# Nanobody swaps against a glutaredoxin-like domain

The surface this nanobody covers runs from a helix and its neighboring loop across the strands of a small glutaredoxin-like domain from Actinopolyspora. It mixes acidic side chains with leucine, valine and tyrosine.

Target sequence: MSETATHEVTLLVRRDCPACDTAAAEIDGVCSEMGVSWSTSDVDADAELRAEYGDRVPVILVDGVEHGFWKVEPQRLRAALAR

Starting nanobody: QVQLQESGGGLVQPGGSLRLSCAASGRLSLSNTMGWFRQAPGKGREFVASIIILTDFTDYTDSVKGRFTISRDNAKNTMYLQMNNLKPEDTATYYCARLPRLLLPRPEEYYDHWGQGTQVTVSS

Numbering is sequential along each chain, with no antibody scheme applied. The structures are computed, and every verdict on binding is a prediction with no affinity measurement behind it.

At the start, the binder's CDR1 loop lies against target Asp46, Glu48 and Leu49. CDR2 covers target Glu8 and the stretch from Asp63 to Val65, while CDR3 reaches target Glu48, Tyr53, Leu61, Val65 and Glu66. Each design is made from the incumbent, the best sequence so far, and compared with it. All swaps are in the binder.

## Design 1: S29N and L54N

The calculation strongly disfavors S29N with L54N, and the starting sequence remains the incumbent. Binder Ser29 hydrogen-bonds to target Asp46 and Glu48, while binder Leu54 grazes a mostly nonpolar patch of the target. The variant has no reliable placement. Asparagine may be too long for the first site or too polar for the second, but the pair cannot separate these explanations.

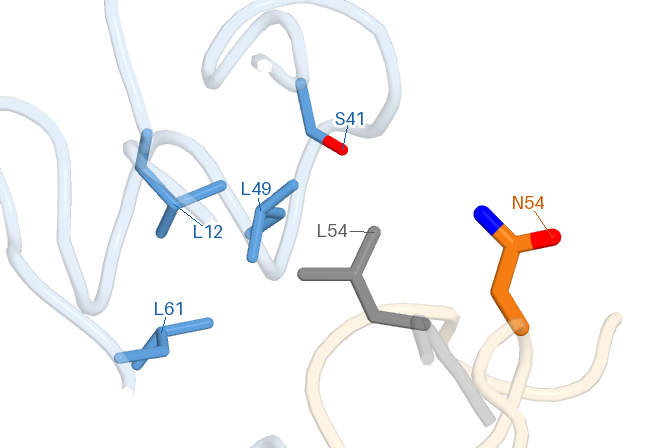
L54N, laid onto the earlier pose near target Leu12, Ser41, Leu49 and Leu61, with the old side chain gray, the new one orange and target residues blue. Each close-up shows one of several predicted models, with close polar atoms joined by dashes; some don't hold up in repeat predictions, and the text doesn't count them.

## Design 2: L30Y and S31Y

Together, L30Y and S31Y are heavily disfavored. In the incumbent, both CDR1 residues rest against target Leu49, and Leu30 also hydrogen-bonds through its backbone to target Asp46. With the tyrosines, no dependable binding mode emerges. Adjacent aromatic rings may be more than this spot can accommodate.

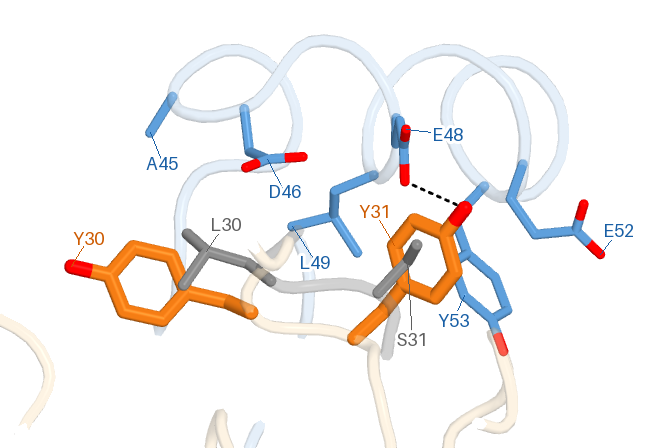
L30Y and S31Y beside target Asp46, Glu48, Leu49, Glu52 and Tyr53.

## Design 3: T55V

T55V alone is strongly disfavored by the calculation. Binder Thr55 sits against target Gly64, and the valine variant cannot be positioned with confidence. Valine keeps threonine's shape while replacing a hydroxyl with a methyl. That hydroxyl has no hydrogen bond to the target here, so the contacts leave the loss unexplained.

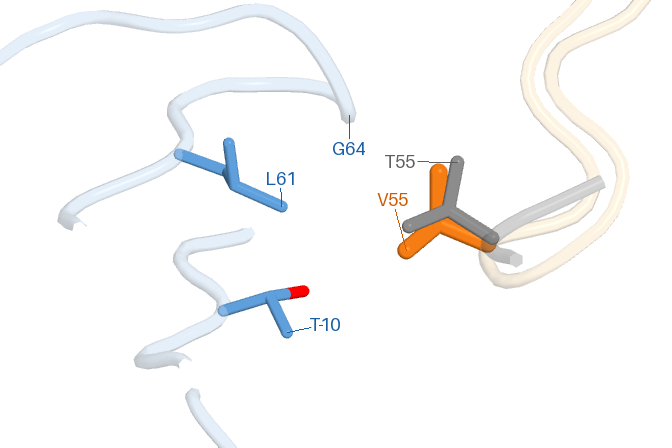
T55V, laid onto the earlier pose near target Thr10, Leu61 and Gly64.

## Design 4: L28H, L103F and L104I

The combination of L28H, L103F and L104I is sharply disfavored. Binder Leu28 has no persistent contact, whereas Leu103 lies against target Glu66 and Leu104 against target Val65. The variant's placement is uncertain. A ring and a branch close to the backbone could distort CDR3, though no single swap can be blamed.

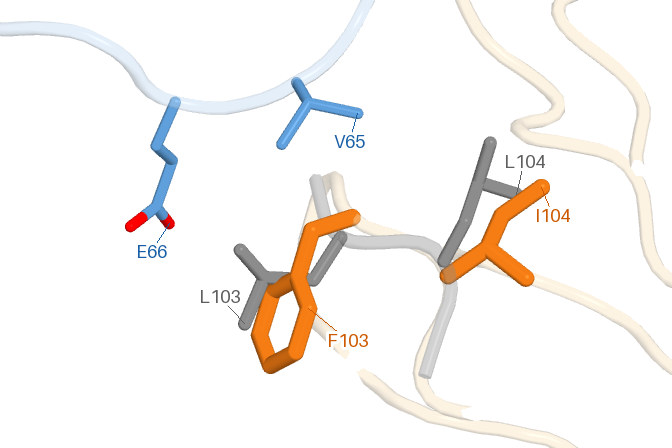
L103F and L104I, laid onto the earlier pose beside target Val65 and Glu66.

## Design 5: L104N

The calculation strongly favors L104N, which gives a new incumbent. Where leucine leaned on target Val65, asparagine only brushes it, and binder Thr55 and Phe57 lose contact with target Gly64. Lost contacts do not explain a gain. Perhaps a polar residue suits this partly exposed position or helps the loop settle.

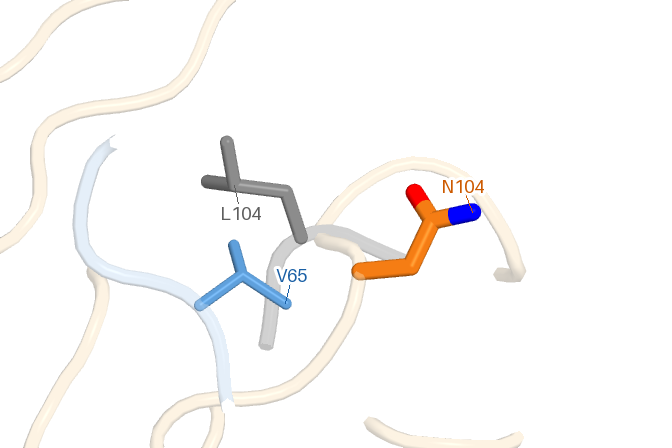
L104N next to target Val65.

## Design 6: L30V

L30V is strongly disfavored against the new incumbent. Valine still touches target Asp46 and Leu49, but the backbone hydrogen bond to Asp46 disappears, as does binder Leu103's contact with target Glu66. Valine branches closer to the main chain than leucine, which may shift CDR1 enough to break that bond. A side-chain swap can thus cost a backbone interaction.

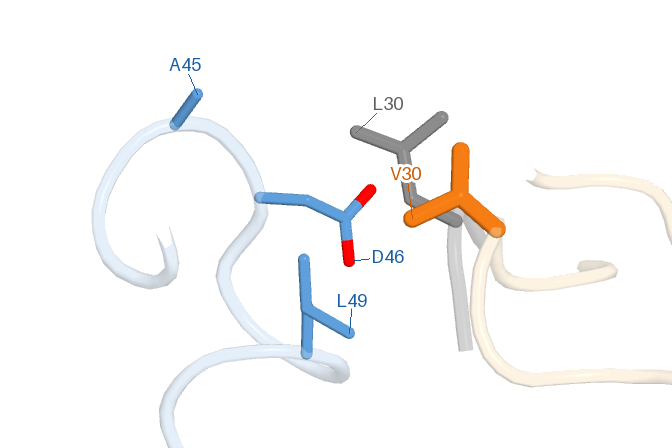
L30V near target Ala45, Asp46 and Leu49.

## Design 7: I53L and P107N

I53L with P107N is favored, and both swaps join L104N in the incumbent. Neither binder position keeps a lasting contact with the target, before or after. Any benefit is presumably indirect, perhaps through the shapes of CDR2 and CDR3, and cannot be assigned to either swap.

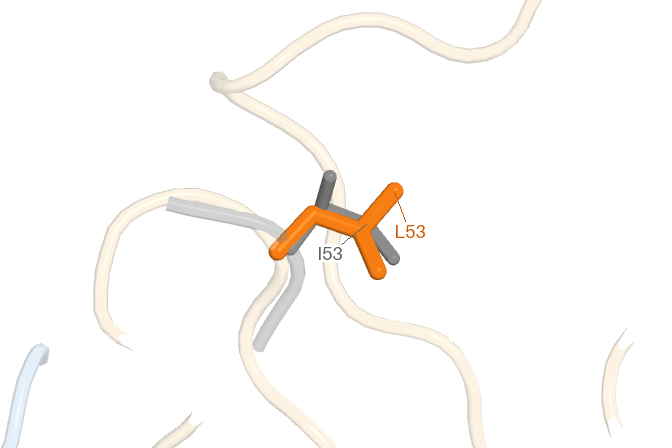
I53L, with no target residue close enough to be drawn.

## Design 8: R101N

The calculation comes out strongly against R101N. In the incumbent, binder Arg101 forms salt bridges with target Glu52 and Glu66, despite the like charge of target Arg56 nearby. The asparagine variant finds no trustworthy placement. Short and neutral, asparagine cannot span these acids, which suggests that arginine's reach and charge outweigh the repulsion.

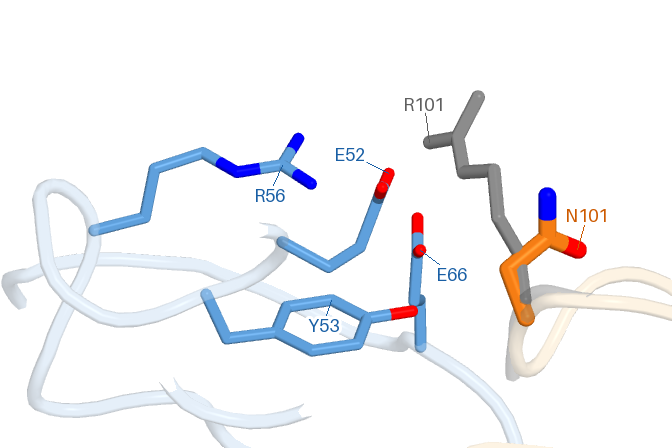
R101N, laid onto the earlier pose among target Glu52, Tyr53, Arg56 and Glu66.

## Design 9: S31I, T55V and L102F

S31I, T55V and L102F are disfavored as a set. Binder Ile31 extends serine's contact with target Leu49 to Glu48, Glu52 and Tyr53. Binder Phe102 keeps leucine's backbone hydrogen bonds to target Tyr53 and Glu66 and also reaches Leu12 and Leu49. However, binder Val55 only skims target Thr10, which threonine now rests against, and binder Leu103 leaves target Glu66. Broader contact in some places does not ensure a better design.

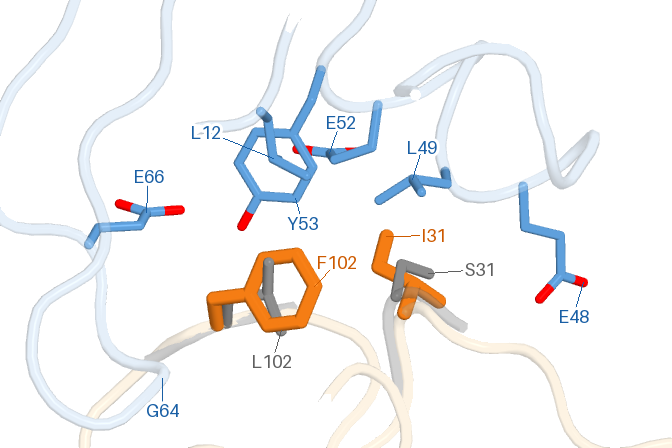
L102F and S31I among target Leu12, Glu48, Leu49, Glu52, Tyr53 and Glu66.

## Design 10: S31I

By itself, S31I is neither favored nor disfavored, so the incumbent stays. Isoleucine again spreads from target Leu49 to Glu48, Glu52 and Tyr53, and binder Pro105 settles against target Val65. The helix evidently has room for it, though covering charged groups with hydrocarbon may offset the added packing.

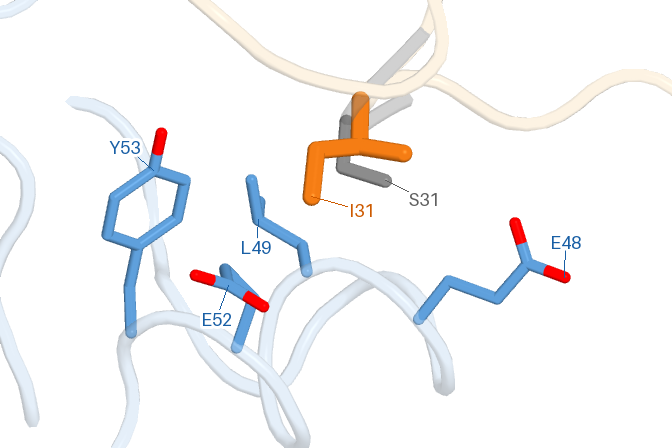
S31I against target Glu48, Leu49, Glu52 and Tyr53.

## Design 11: N32E

The calculation disfavors N32E. Binder Asn32 lightly touches target Glu48, while glutamate holds no regular contact, as expected if like charges repel. Binder Arg27 gains a salt bridge to target Asp46, but binder Ser29 loses its hydrogen bond to that same residue.

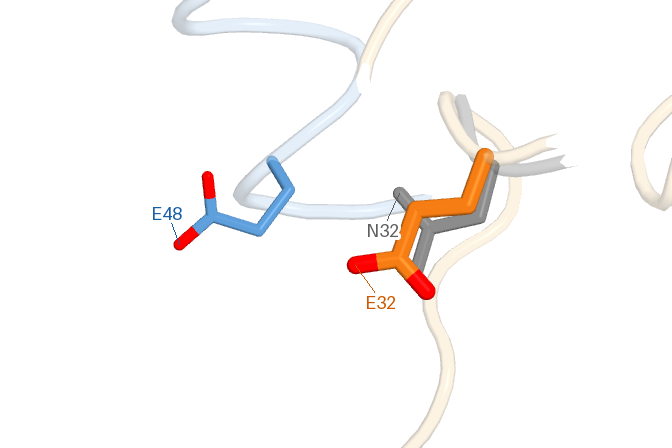
N32E near target Glu48.

## Design 12: N32H

With N32H, the calculation is essentially unmoved, and the swap is not kept. Histidine turns asparagine's glancing contact with target Glu48 into a hydrogen bond. A donor suits this acid better than another acid does, but the new bond may merely replace bonds to water.

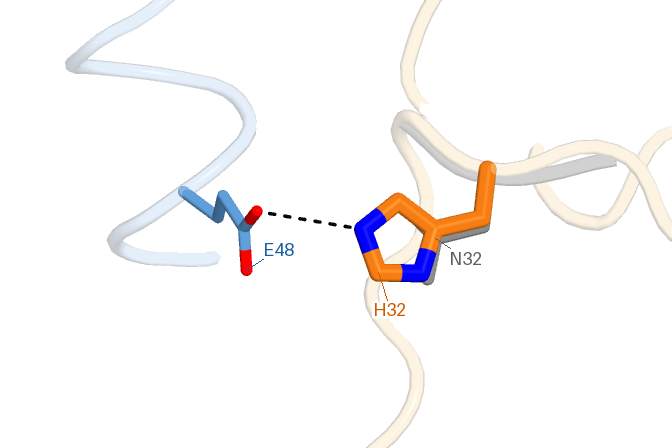
N32H near target Glu48.

## Design 13: S31I and L102F

Pairing S31I with L102F comes out about level with the incumbent, which stays. Ile31 covers the helix as before. Phe102 adds contact with target Leu49, Gly64 and Val65 and keeps the backbone bond to Glu66, but loses the one to Tyr53. Binder Thr55 and Phe57 gain contacts with target Glu8 and His7 respectively, while binder Arg101 and Leu103 let go of target Glu66.

These changes appear to balance. Design 9 differs only by T55V, which implicates that swap in its poorer result.

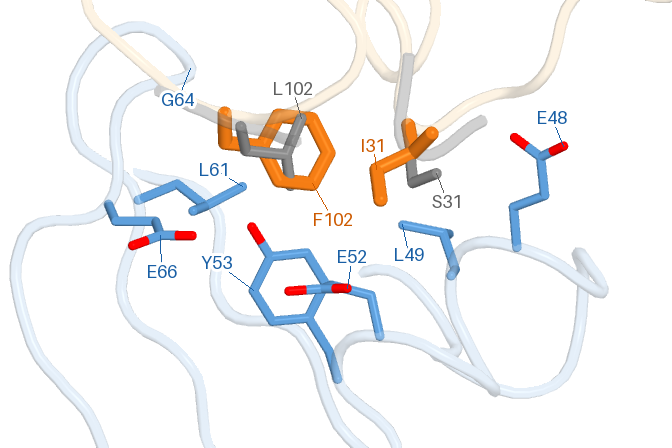
L102F and S31I among target Leu49, Glu52, Tyr53, Leu61, Gly64 and Glu66.

## Design 14: L28I, S31R and T55N

The calculation heavily disfavors L28I, S31R and T55N together. Binder position 28 stays clear of the target, Arg31 gains salt bridges to target Glu48 and Glu52, and Asn55 hydrogen-bonds to target Thr10. Meanwhile CDR3 loosens: Arg101 no longer lies against target Glu52, Leu102 loses its backbone bond to target Tyr53, and Leu103 leaves target Glu66. The arginines may compete for Glu52, although no swap is isolated here.

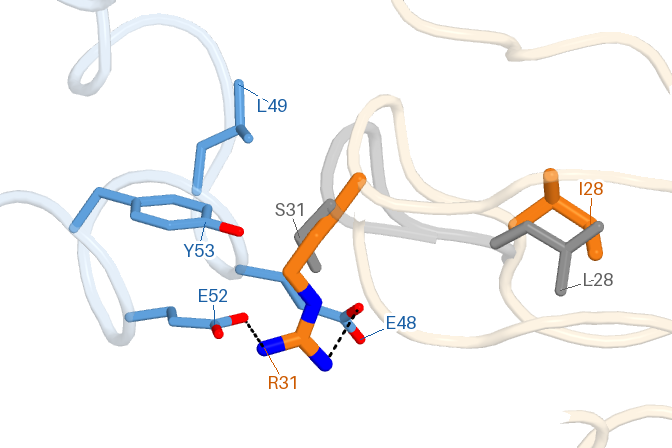
S31R and L28I, with target Glu48, Leu49, Glu52 and Tyr53.

## Design 15: L103A

Shortening binder Leu103 with L103A is disfavored. Leucine lies along target Glu66, whereas alanine makes only faint contact with target Val65. Binder Arg101 also loses its salt bridge to target Glu52 and moves away from Arg56. The larger side chain may therefore help hold the neighboring part of CDR3 in place.

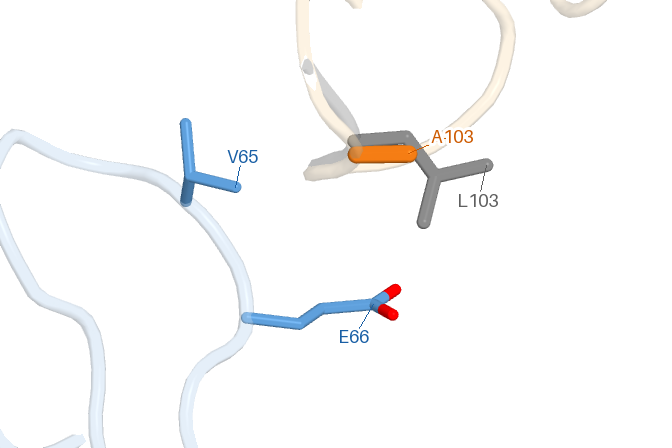
L103A beside target Val65 and Glu66.

## Design 16: L102I and P105L

L102I with P105L is strongly disfavored by the calculation. Binder Leu102 nestles against target Tyr53 and Leu61, with backbone bonds to Tyr53 and Glu66, while Pro105 just reaches target Val65. No convincing complex is predicted for the variant. Isoleucine's branching could disturb the backbone pairing, or losing proline could slacken the loop.

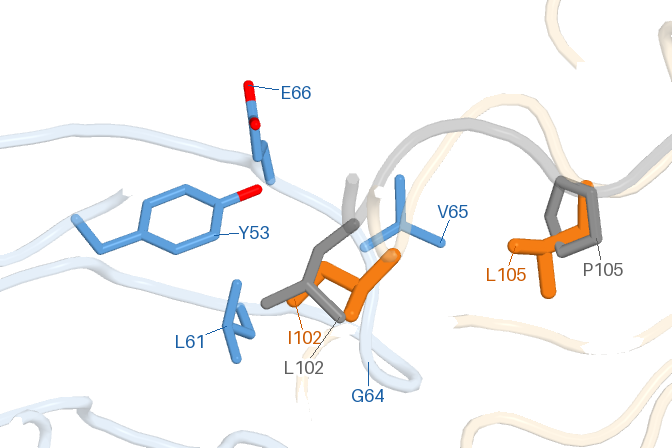
L102I and P105L, laid onto the earlier pose near target Tyr53, Leu61, Gly64, Val65 and Glu66.

## Design 17: S31I, T55V and F57R

The calculation favors S31I, T55V and F57R together, and all pass into the incumbent. Ile31 broadens contact with the target helix, and Val55 rests on target Thr10 as threonine did. Binder Phe57 only lay against target Glu8 and Asp63, but arginine forms salt bridges with both and hydrogen-bonds to the backbone of target Thr6.

Since S31I alone is neutral and T55V is costly in other backgrounds, this charge pairing is the likeliest source of the gain. That remains an inference, because F57R is never tested alone.

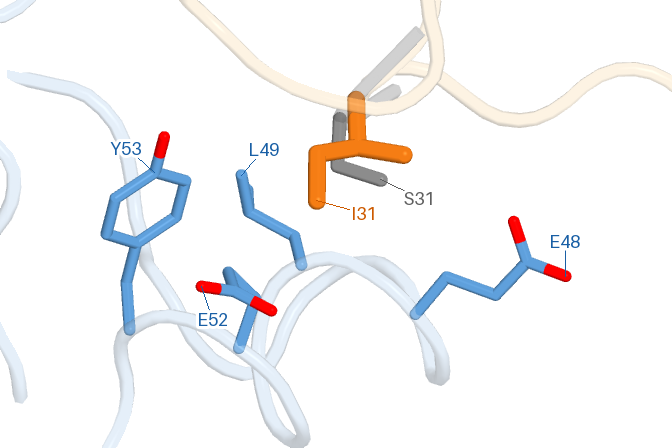
S31I against target Glu48, Leu49, Glu52 and Tyr53.

## The best design

Design 17 is the best overall, carrying S31I, I53L, T55V, F57R, L104N and P107N. The calculation strongly favors it over the start and models its interface with confidence.

Final nanobody: QVQLQESGGGLVQPGGSLRLSCAASGRLSLINTMGWFRQAPGKGREFVASIILLVDRTDYTDSVKGRFTISRDNAKNTMYLQMNNLKPEDTATYYCARLPRLLNPRNEEYYDHWGQGTQVTVSS

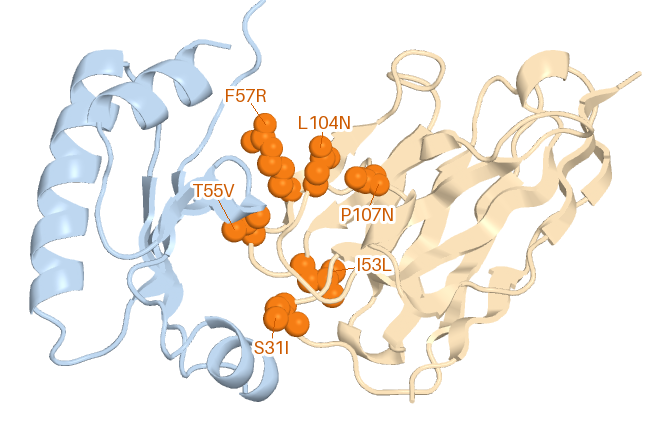
The whole final complex, with the target pale blue, the binder pale orange and side chains that differ from the start as orange spheres.

## What this target wants

The predictions favor long, positive side chains where the target's acids cluster: binder Arg101 between target Glu52 and Glu66, and probably Arg57 between Glu8 and Asp63. They also favor leucines in the central contacts. Binder Leu30 keeps its backbone bond to target Asp46, beside the hydrogen bond from Ser29. Leu102 covers target Tyr53 and Leu61 while pairing its backbone with Glu66, and Leu103 lies alongside.

There is some latitude. Isoleucine is tolerated at binder position 31, as is histidine at 32, and phenylalanine at 102 is accepted alongside Ile31. Valine at 55 depends on its background, appearing in a favored design only with Arg57. At 104, asparagine is much preferred to leucine despite touching less.

The predictions argue against shortening binder residues 30, 101 or 103, placing an acid at 32, or putting tyrosines at both 30 and 31. New contacts help little when they come at the expense of those that already hold CDR1 and CDR3 to the target.